Substitutions in a minibinder against a bacterial nuclear transport factor 2 family protein

The target was a bacterial protein of the nuclear transport factor 2 family. Its site spanned a helix, several strands and neighbouring loops, and mixed nonpolar side chains with charged ones.

Target sequence: MRESANYIQHSAHIAPGREGLFDLIRTLPDTLRYENQLVVAEGNYVIAHGRFSGNDRPTAWIAADIVRFENGKLAEHWDVLQDEANAAQSVSGLPMFGARFPS

Starting minibinder, 87 residues: DKKEILKLVKELIEALERILKTNDDPEVKKAIKTVIDLLKKIIKNPGNRKNFRKLIIAIILSYIDIYKRIKDPEVEKLFEKLFKIII

Predicted structure:
Amino acid sequence: MRESANYIQHSAHIAPGREGLFDLIRTLPDTLRYENQLVVAEGNYVIAHGRFSGNDRPTAWIAADIVRFENGKLAEHWDVLQDEANAAQSVSGLPMFGARFPS
Amino acid sequence: DKKEILKLVKELIEALERILKTNDDPEVKKAIKTVIDLLKKIIKNPGNRKNFRKLIIAIILSYIDIYKRIKDPEVEKLFEKLFKIII
């Protein structure tokens, strides 16, 4: 089994290694929800576009999660998180995620 | 190892289907069905590496969604075994 030091974490919110990811999952609020809109792959990279809500914050996060695989295993992770804009905040007039603005 | 992953995936499907039969919350049931459907796709075409990578990420993220809602020790143990193989 590959050691946790080989799983490289770039997120500002997650501790290093495999243990950091497991620790995050264990400490997530009971209200946390995730919705996925798109998952794409190119070579060894996967990008997922989704929404984290119920995250103990006033707004949900719209997320891009980027993952690199190596030798068939998850090797490296980055994320970009942005606070979800409501209709008043949206310059484009379109929601950041899905078909509807958050209420 | 791909063979161990497929074994764990089949065990996960069985465990989640048992929970689905006894859970009465429509939103939790919908989330469980999403995870089951993703797991079944791994079994359906196990040789497609690009599809496999996409499904693994979707499954990890979908597990985050249901982790605390189902609170089942068997499912937690099976997912931890799977994640230790793929991470």

All structures and binding outcomes described here were computed, not measured. The binder met the target mainly through its third and fourth helices. Each variant carried one binder substitution and was compared with the reference, the best design up to that point.

I87V was predicted to be harmless. At the binder's C-terminus, Ile87 had touched target Tyr7, Arg18 and Leu74. The smaller valine kept Tyr7 and Leu74 and exchanged Arg18 for Leu21, while contacts along helix 3 were both gained and lost. The starting design remained the reference.

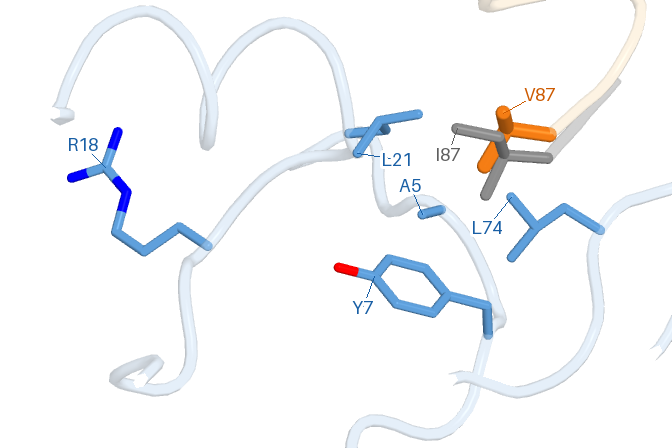
I87V with target Tyr7, Arg18, Leu21 and Leu74, the old side chain in gray, the new in orange and target residues in blue. Dashes in these pictures mark polar contacts in a single prediction; a bond that most other predictions lack is treated as absent in the text.

I86V left computed binding about the same and was not kept. This helix 4 residue formed a backbone-to-backbone hydrogen bond with target Leu74, which valine preserved, as expected for a contact made by the main chain.

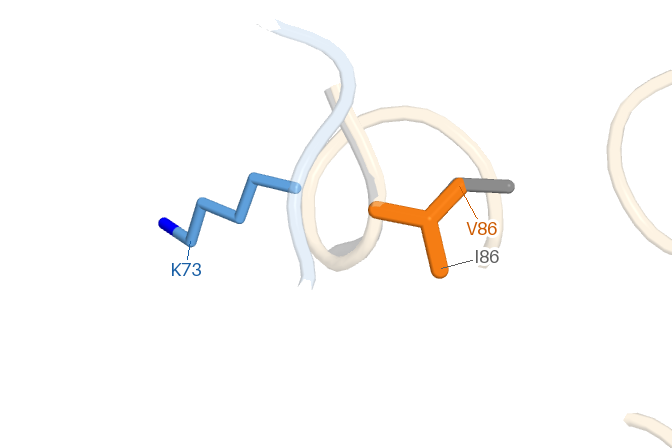
I86V beside target Lys73.

With R53S, predicted affinity held steady. Binder Arg53, in helix 3, had hydrogen-bonded to the backbone of target Gly43 and rested against Phe69. Serine kept only the Phe69 contact, suggesting that the hydrogen bond contributed little. The reference retained arginine.

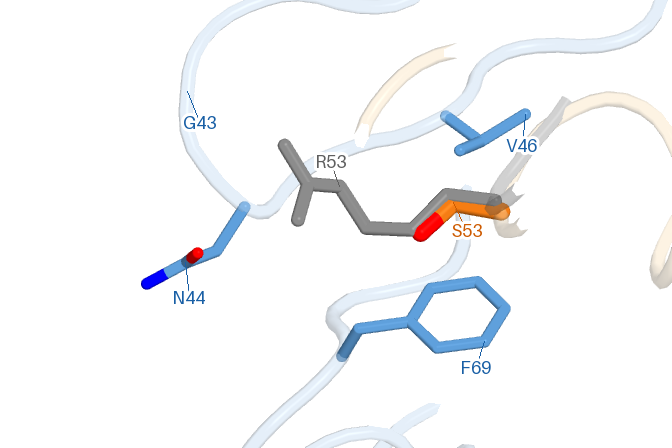
R53S with target Gly43, Asn44, Val46 and Phe69.

I57R was predicted to be very harmful and was discarded. From helix 3, Ile57 had nestled among target Val46, Val67, Phe69 and Leu74. With arginine, the binder could not be placed reliably on the target, probably because this nonpolar patch offered a poor home for a long, charged side chain.

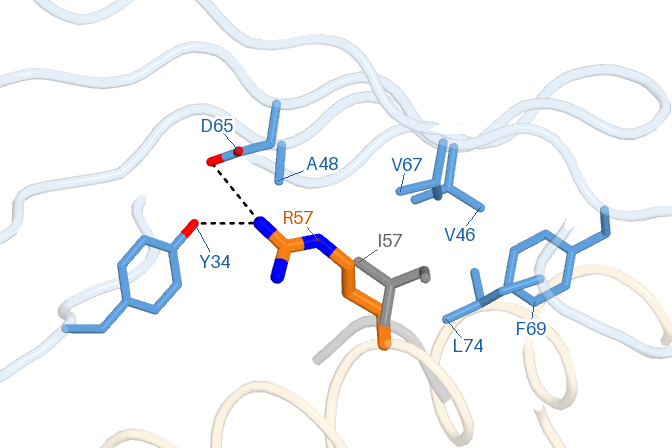
I57R with target Val46, Val67, Phe69 and Leu74.

I64M raised predicted affinity and became the reference. Ile64, also in helix 3, had touched target Ile25 and Leu28. Methionine kept both and reached Phe52, while binder Tyr63 settled against target Ile25. The longer, more flexible side chain may have fitted this hydrophobic recess better.

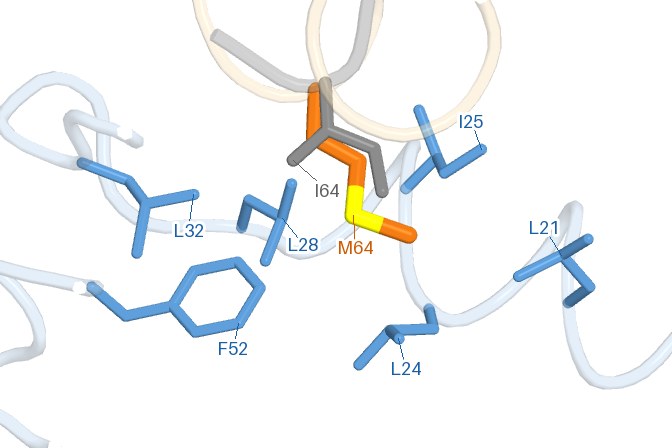
I64M with target Ile25, Leu28 and Phe52.

With L61I, computed binding went down sharply, so leucine stayed. In the middle of helix 3, Leu61 had lain against target Tyr34. Isoleucine kept that contact and added Asn36. Despite other gains nearby, binder Met64 lost target Leu28, Glu80 lost a salt bridge to target Arg26, and Lys84 lost its backbone hydrogen bond to target Arg18. Moving the side chain's branch next to the backbone may have shifted how the whole binder sat.

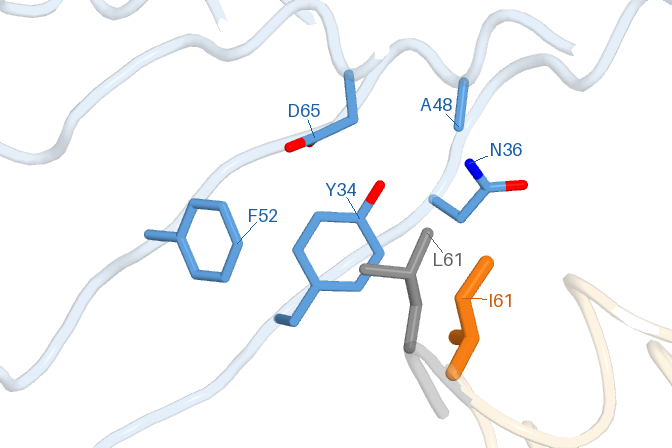
L61I with target Tyr34, Asn36 and Phe52.

R69F made no real difference to predicted affinity and was not adopted. Arg69 in helix 3 had sat against target Arg33, positive beside positive. Phenylalanine kept the contact without the charge, and binder Glu27 and Asp65 formed salt bridges with Arg33. However, binder Lys68 lost its salt bridge to target Asp30, perhaps offsetting any benefit.

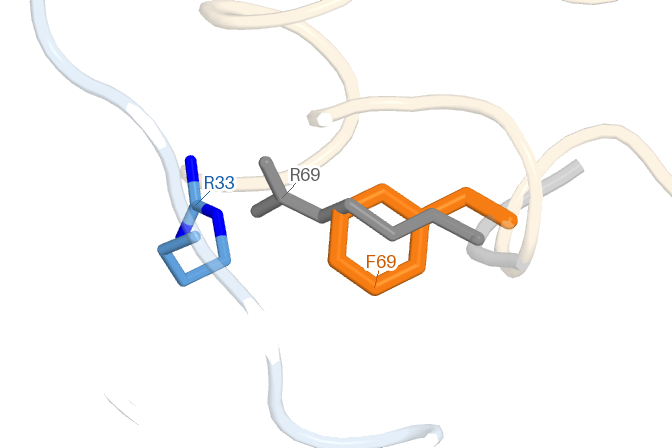
R69F beside target Arg33.

I87M was predicted to be harmless. Like the terminal isoleucine, methionine touched target Tyr7, Arg18 and Leu74. It added Leu21 but lost a backbone hydrogen bond to Arg18 seen in the reference, while binder Ile85 gained one to target Lys73. This position seemed to accept nonpolar residues of several sizes, and isoleucine stayed.

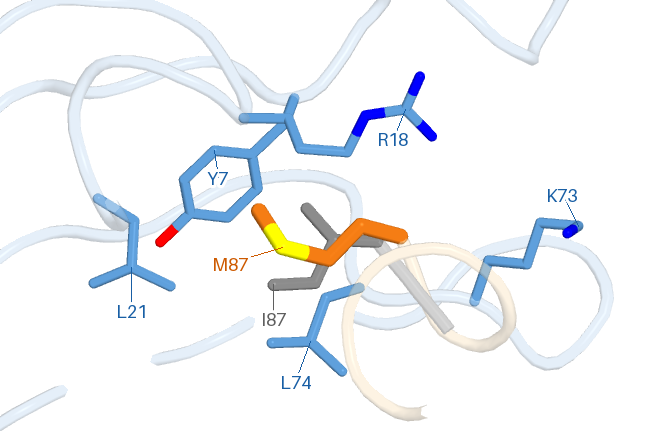
I87M with target Tyr7, Arg18, Leu21 and Leu74.

K84E left computed binding level and was set aside. In helix 4, both lysine and glutamate touched target Arg18 and Phe22 and made a backbone hydrogen bond to Arg18. Reversing the charge produced no salt bridge with that arginine.

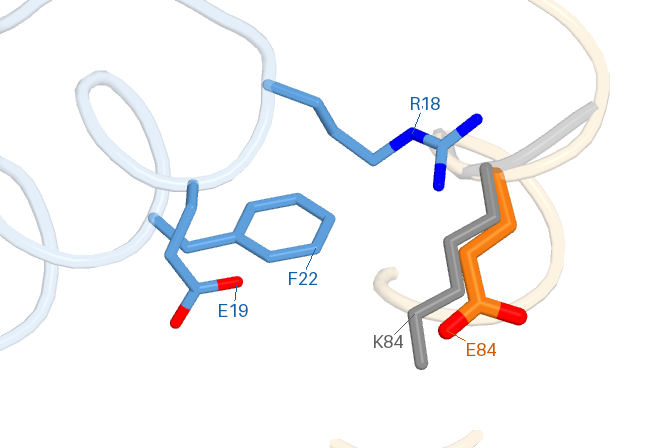
K84E with target Arg18, Glu19 and Phe22.

With R53I, predicted affinity fell, and the variant was dropped. Isoleucine gave up the hydrogen bond to target Gly43, kept Phe69 and added Ala41 and Val46. Some contacts appeared elsewhere, but binder Lys54 lost target Ala41, and Lys84 parted from target Arg18. Since serine had shed the Gly43 bond without penalty, the likelier cause was isoleucine's bulk close to the backbone.

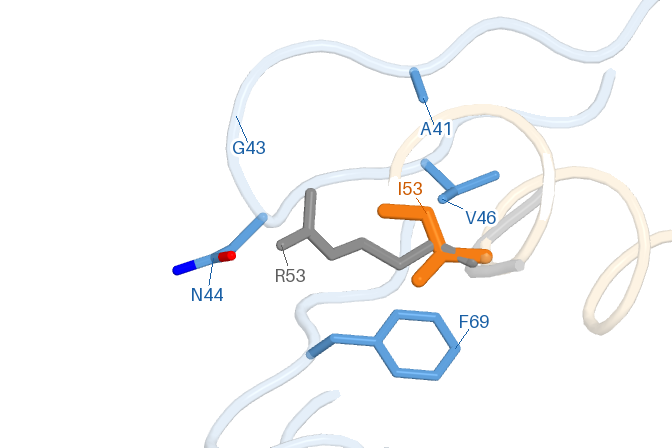
R53I with target Ala41, Gly43, Val46 and Phe69.

R53M was predicted to be helpful and joined I64M in the reference. Methionine also gave up the Gly43 bond, and lay against target Asn44, Val46 and Phe69. Binder Arg49 gained a hydrogen bond to target Asn44, as it had with R53I, and Ile60 met target Leu74. Taken together, the variants at 53 suggested that added nonpolar contact helped when the side chain was unbranched and flexible enough to fit.

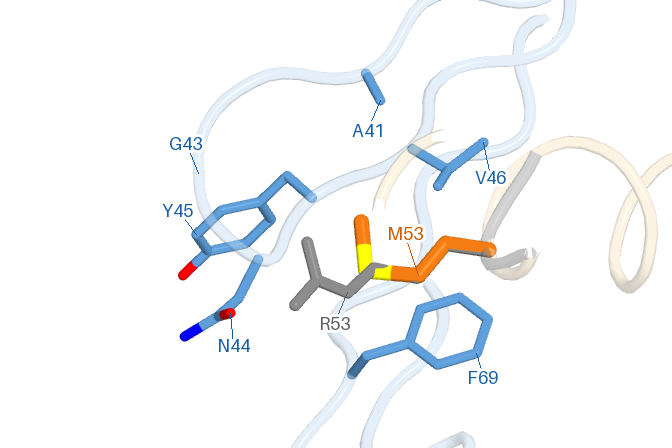
R53M with target Gly43, Asn44, Val46 and Phe69.

I86V, made on this newer reference, again left predicted affinity about the same. The main-chain hydrogen bond to target Leu74 survived, and binder Ile60 lost touch with Leu74 at no evident cost. The substitution was not carried forward.

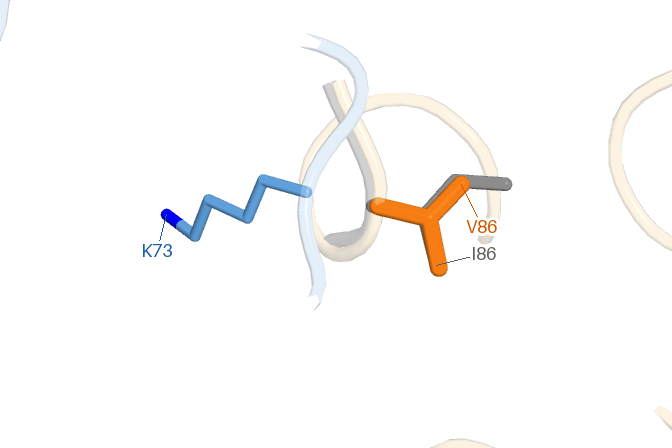
I86V next to target Lys73.

K50E was predicted to be harmless, and the reference stood. Early in helix 3, lysine and glutamate each rested on target Ala41, whose methyl group would be expected to favor neither charge.

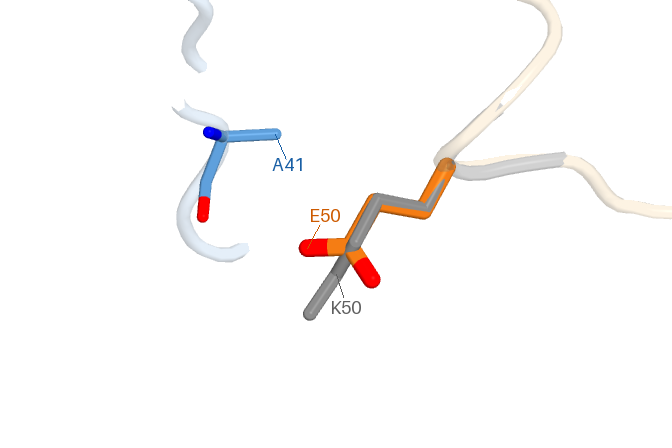
K50E beside target Ala41.

L61R made predicted affinity fall steeply and was rejected. Where leucine had leaned on target Tyr34, arginine gave no dependable model of the complex, so there were no new contacts to inspect. Together with L61I, this suggested that both the shape and the nonpolar character of leucine mattered here.

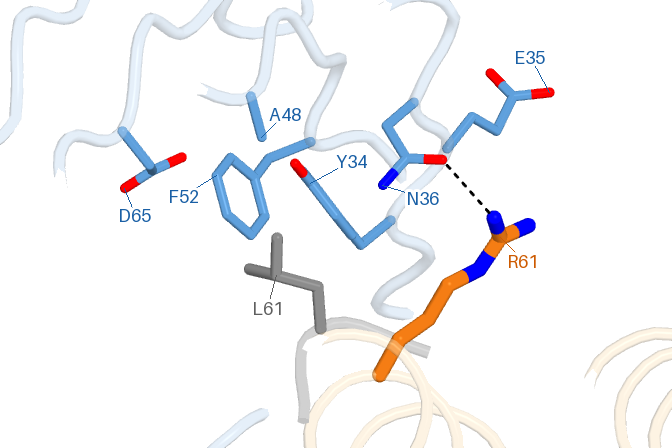
L61R with target Tyr34, Asn36 and Phe52.

With A58L, computed binding went up, and the variant became the reference. Ala58 in helix 3 had made no consistent contact, whereas leucine reached target Asn36 and Val39, plausibly filling unused space over the strands. Binder Leu61 gained target Phe52, and Glu76 formed a salt bridge with target Arg26. Binder Ile57 met target Asp65 while losing Val46, Phe69 and Leu74, so the benefit may have involved a wider adjustment of the interface.

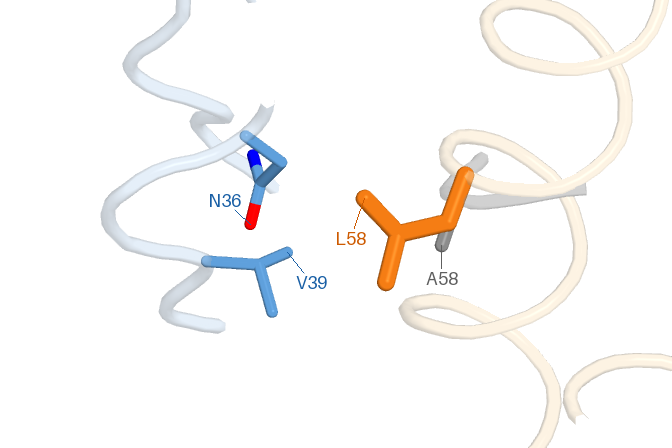
A58L with target Asn36 and Val39.

F83L was predicted to be harmless but was not kept. Phenylalanine and leucine at this helix 4 position both touched target Phe22, so an aromatic ring appeared unnecessary on the binder's side.

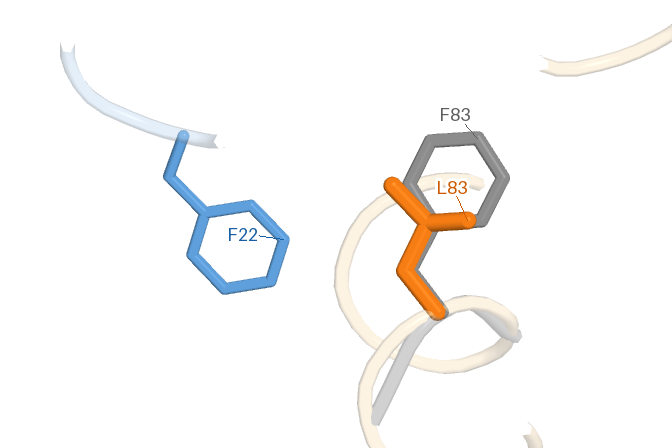
F83L beside target Phe22.

D65Q left computed binding essentially unchanged, and aspartate stayed. In helix 3, both residues touched target Arg33 and hydrogen-bonded to the backbone of Tyr34, a role that apparently needed no charge. Binder Arg69 moved from target Arg33 to hydrogen bonds with the backbones of Thr31 and Leu32, while Leu58 lost target Val39.

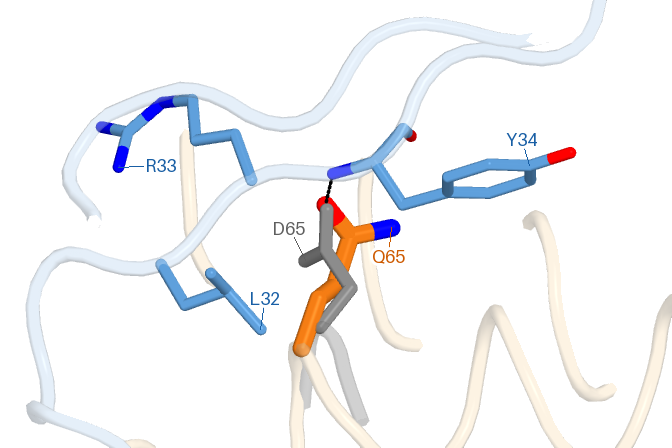
D65Q with target Leu32, Arg33 and Tyr34.

The best design overall was R53M/A58L/I64M. Its predicted binding was far better than that of the starting design, and its interface was modelled with confidence.

Final sequence: DKKEILKLVKELIEALERILKTNDDPEVKKAIKTVIDLLKKIIKNPGNRKNFMKLIILIILSYMDIYKRIKDPEVEKLFEKLFKIII

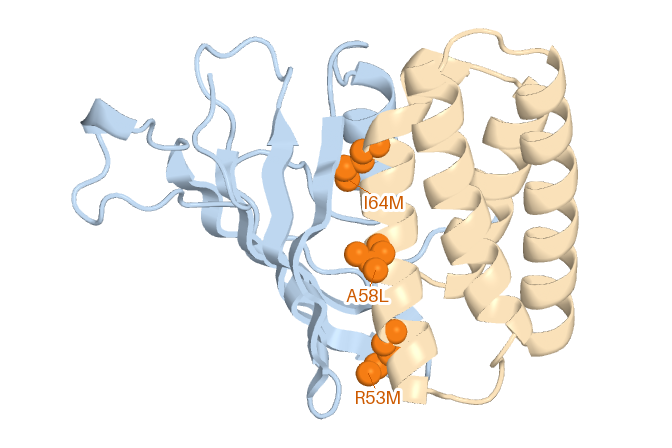
The final complex, with the target in pale blue, the binder in pale orange and the side chains of R53M/A58L/I64M as orange spheres.

For this target, the predictions favored a nonpolar face on binder helix 3 with well-matched side-chain shapes. That meant methionine at 53 against target Val46 and Phe69, isoleucine at 57 against Val67, leucine at 58 against Asn36 and Val39, leucine at 61 against Tyr34 and Phe52, and methionine at 64 against Ile25 and Leu28. Around that face, the final model placed a hydrogen-bonding side chain at binder position 65 by the backbone of target Tyr34, and binder glutamates opposite target Arg26 and Arg33.

The edges were more forgiving: binder positions 50 and 84 accepted charge reversal, 65 and 69 accepted neutral residues, and 83, 86 and 87 accepted the other nonpolar residues tried. What the predictions argued against was arginine at the central positions 57 and 61, and isoleucine, with its branch beside the backbone, at 53 or 61.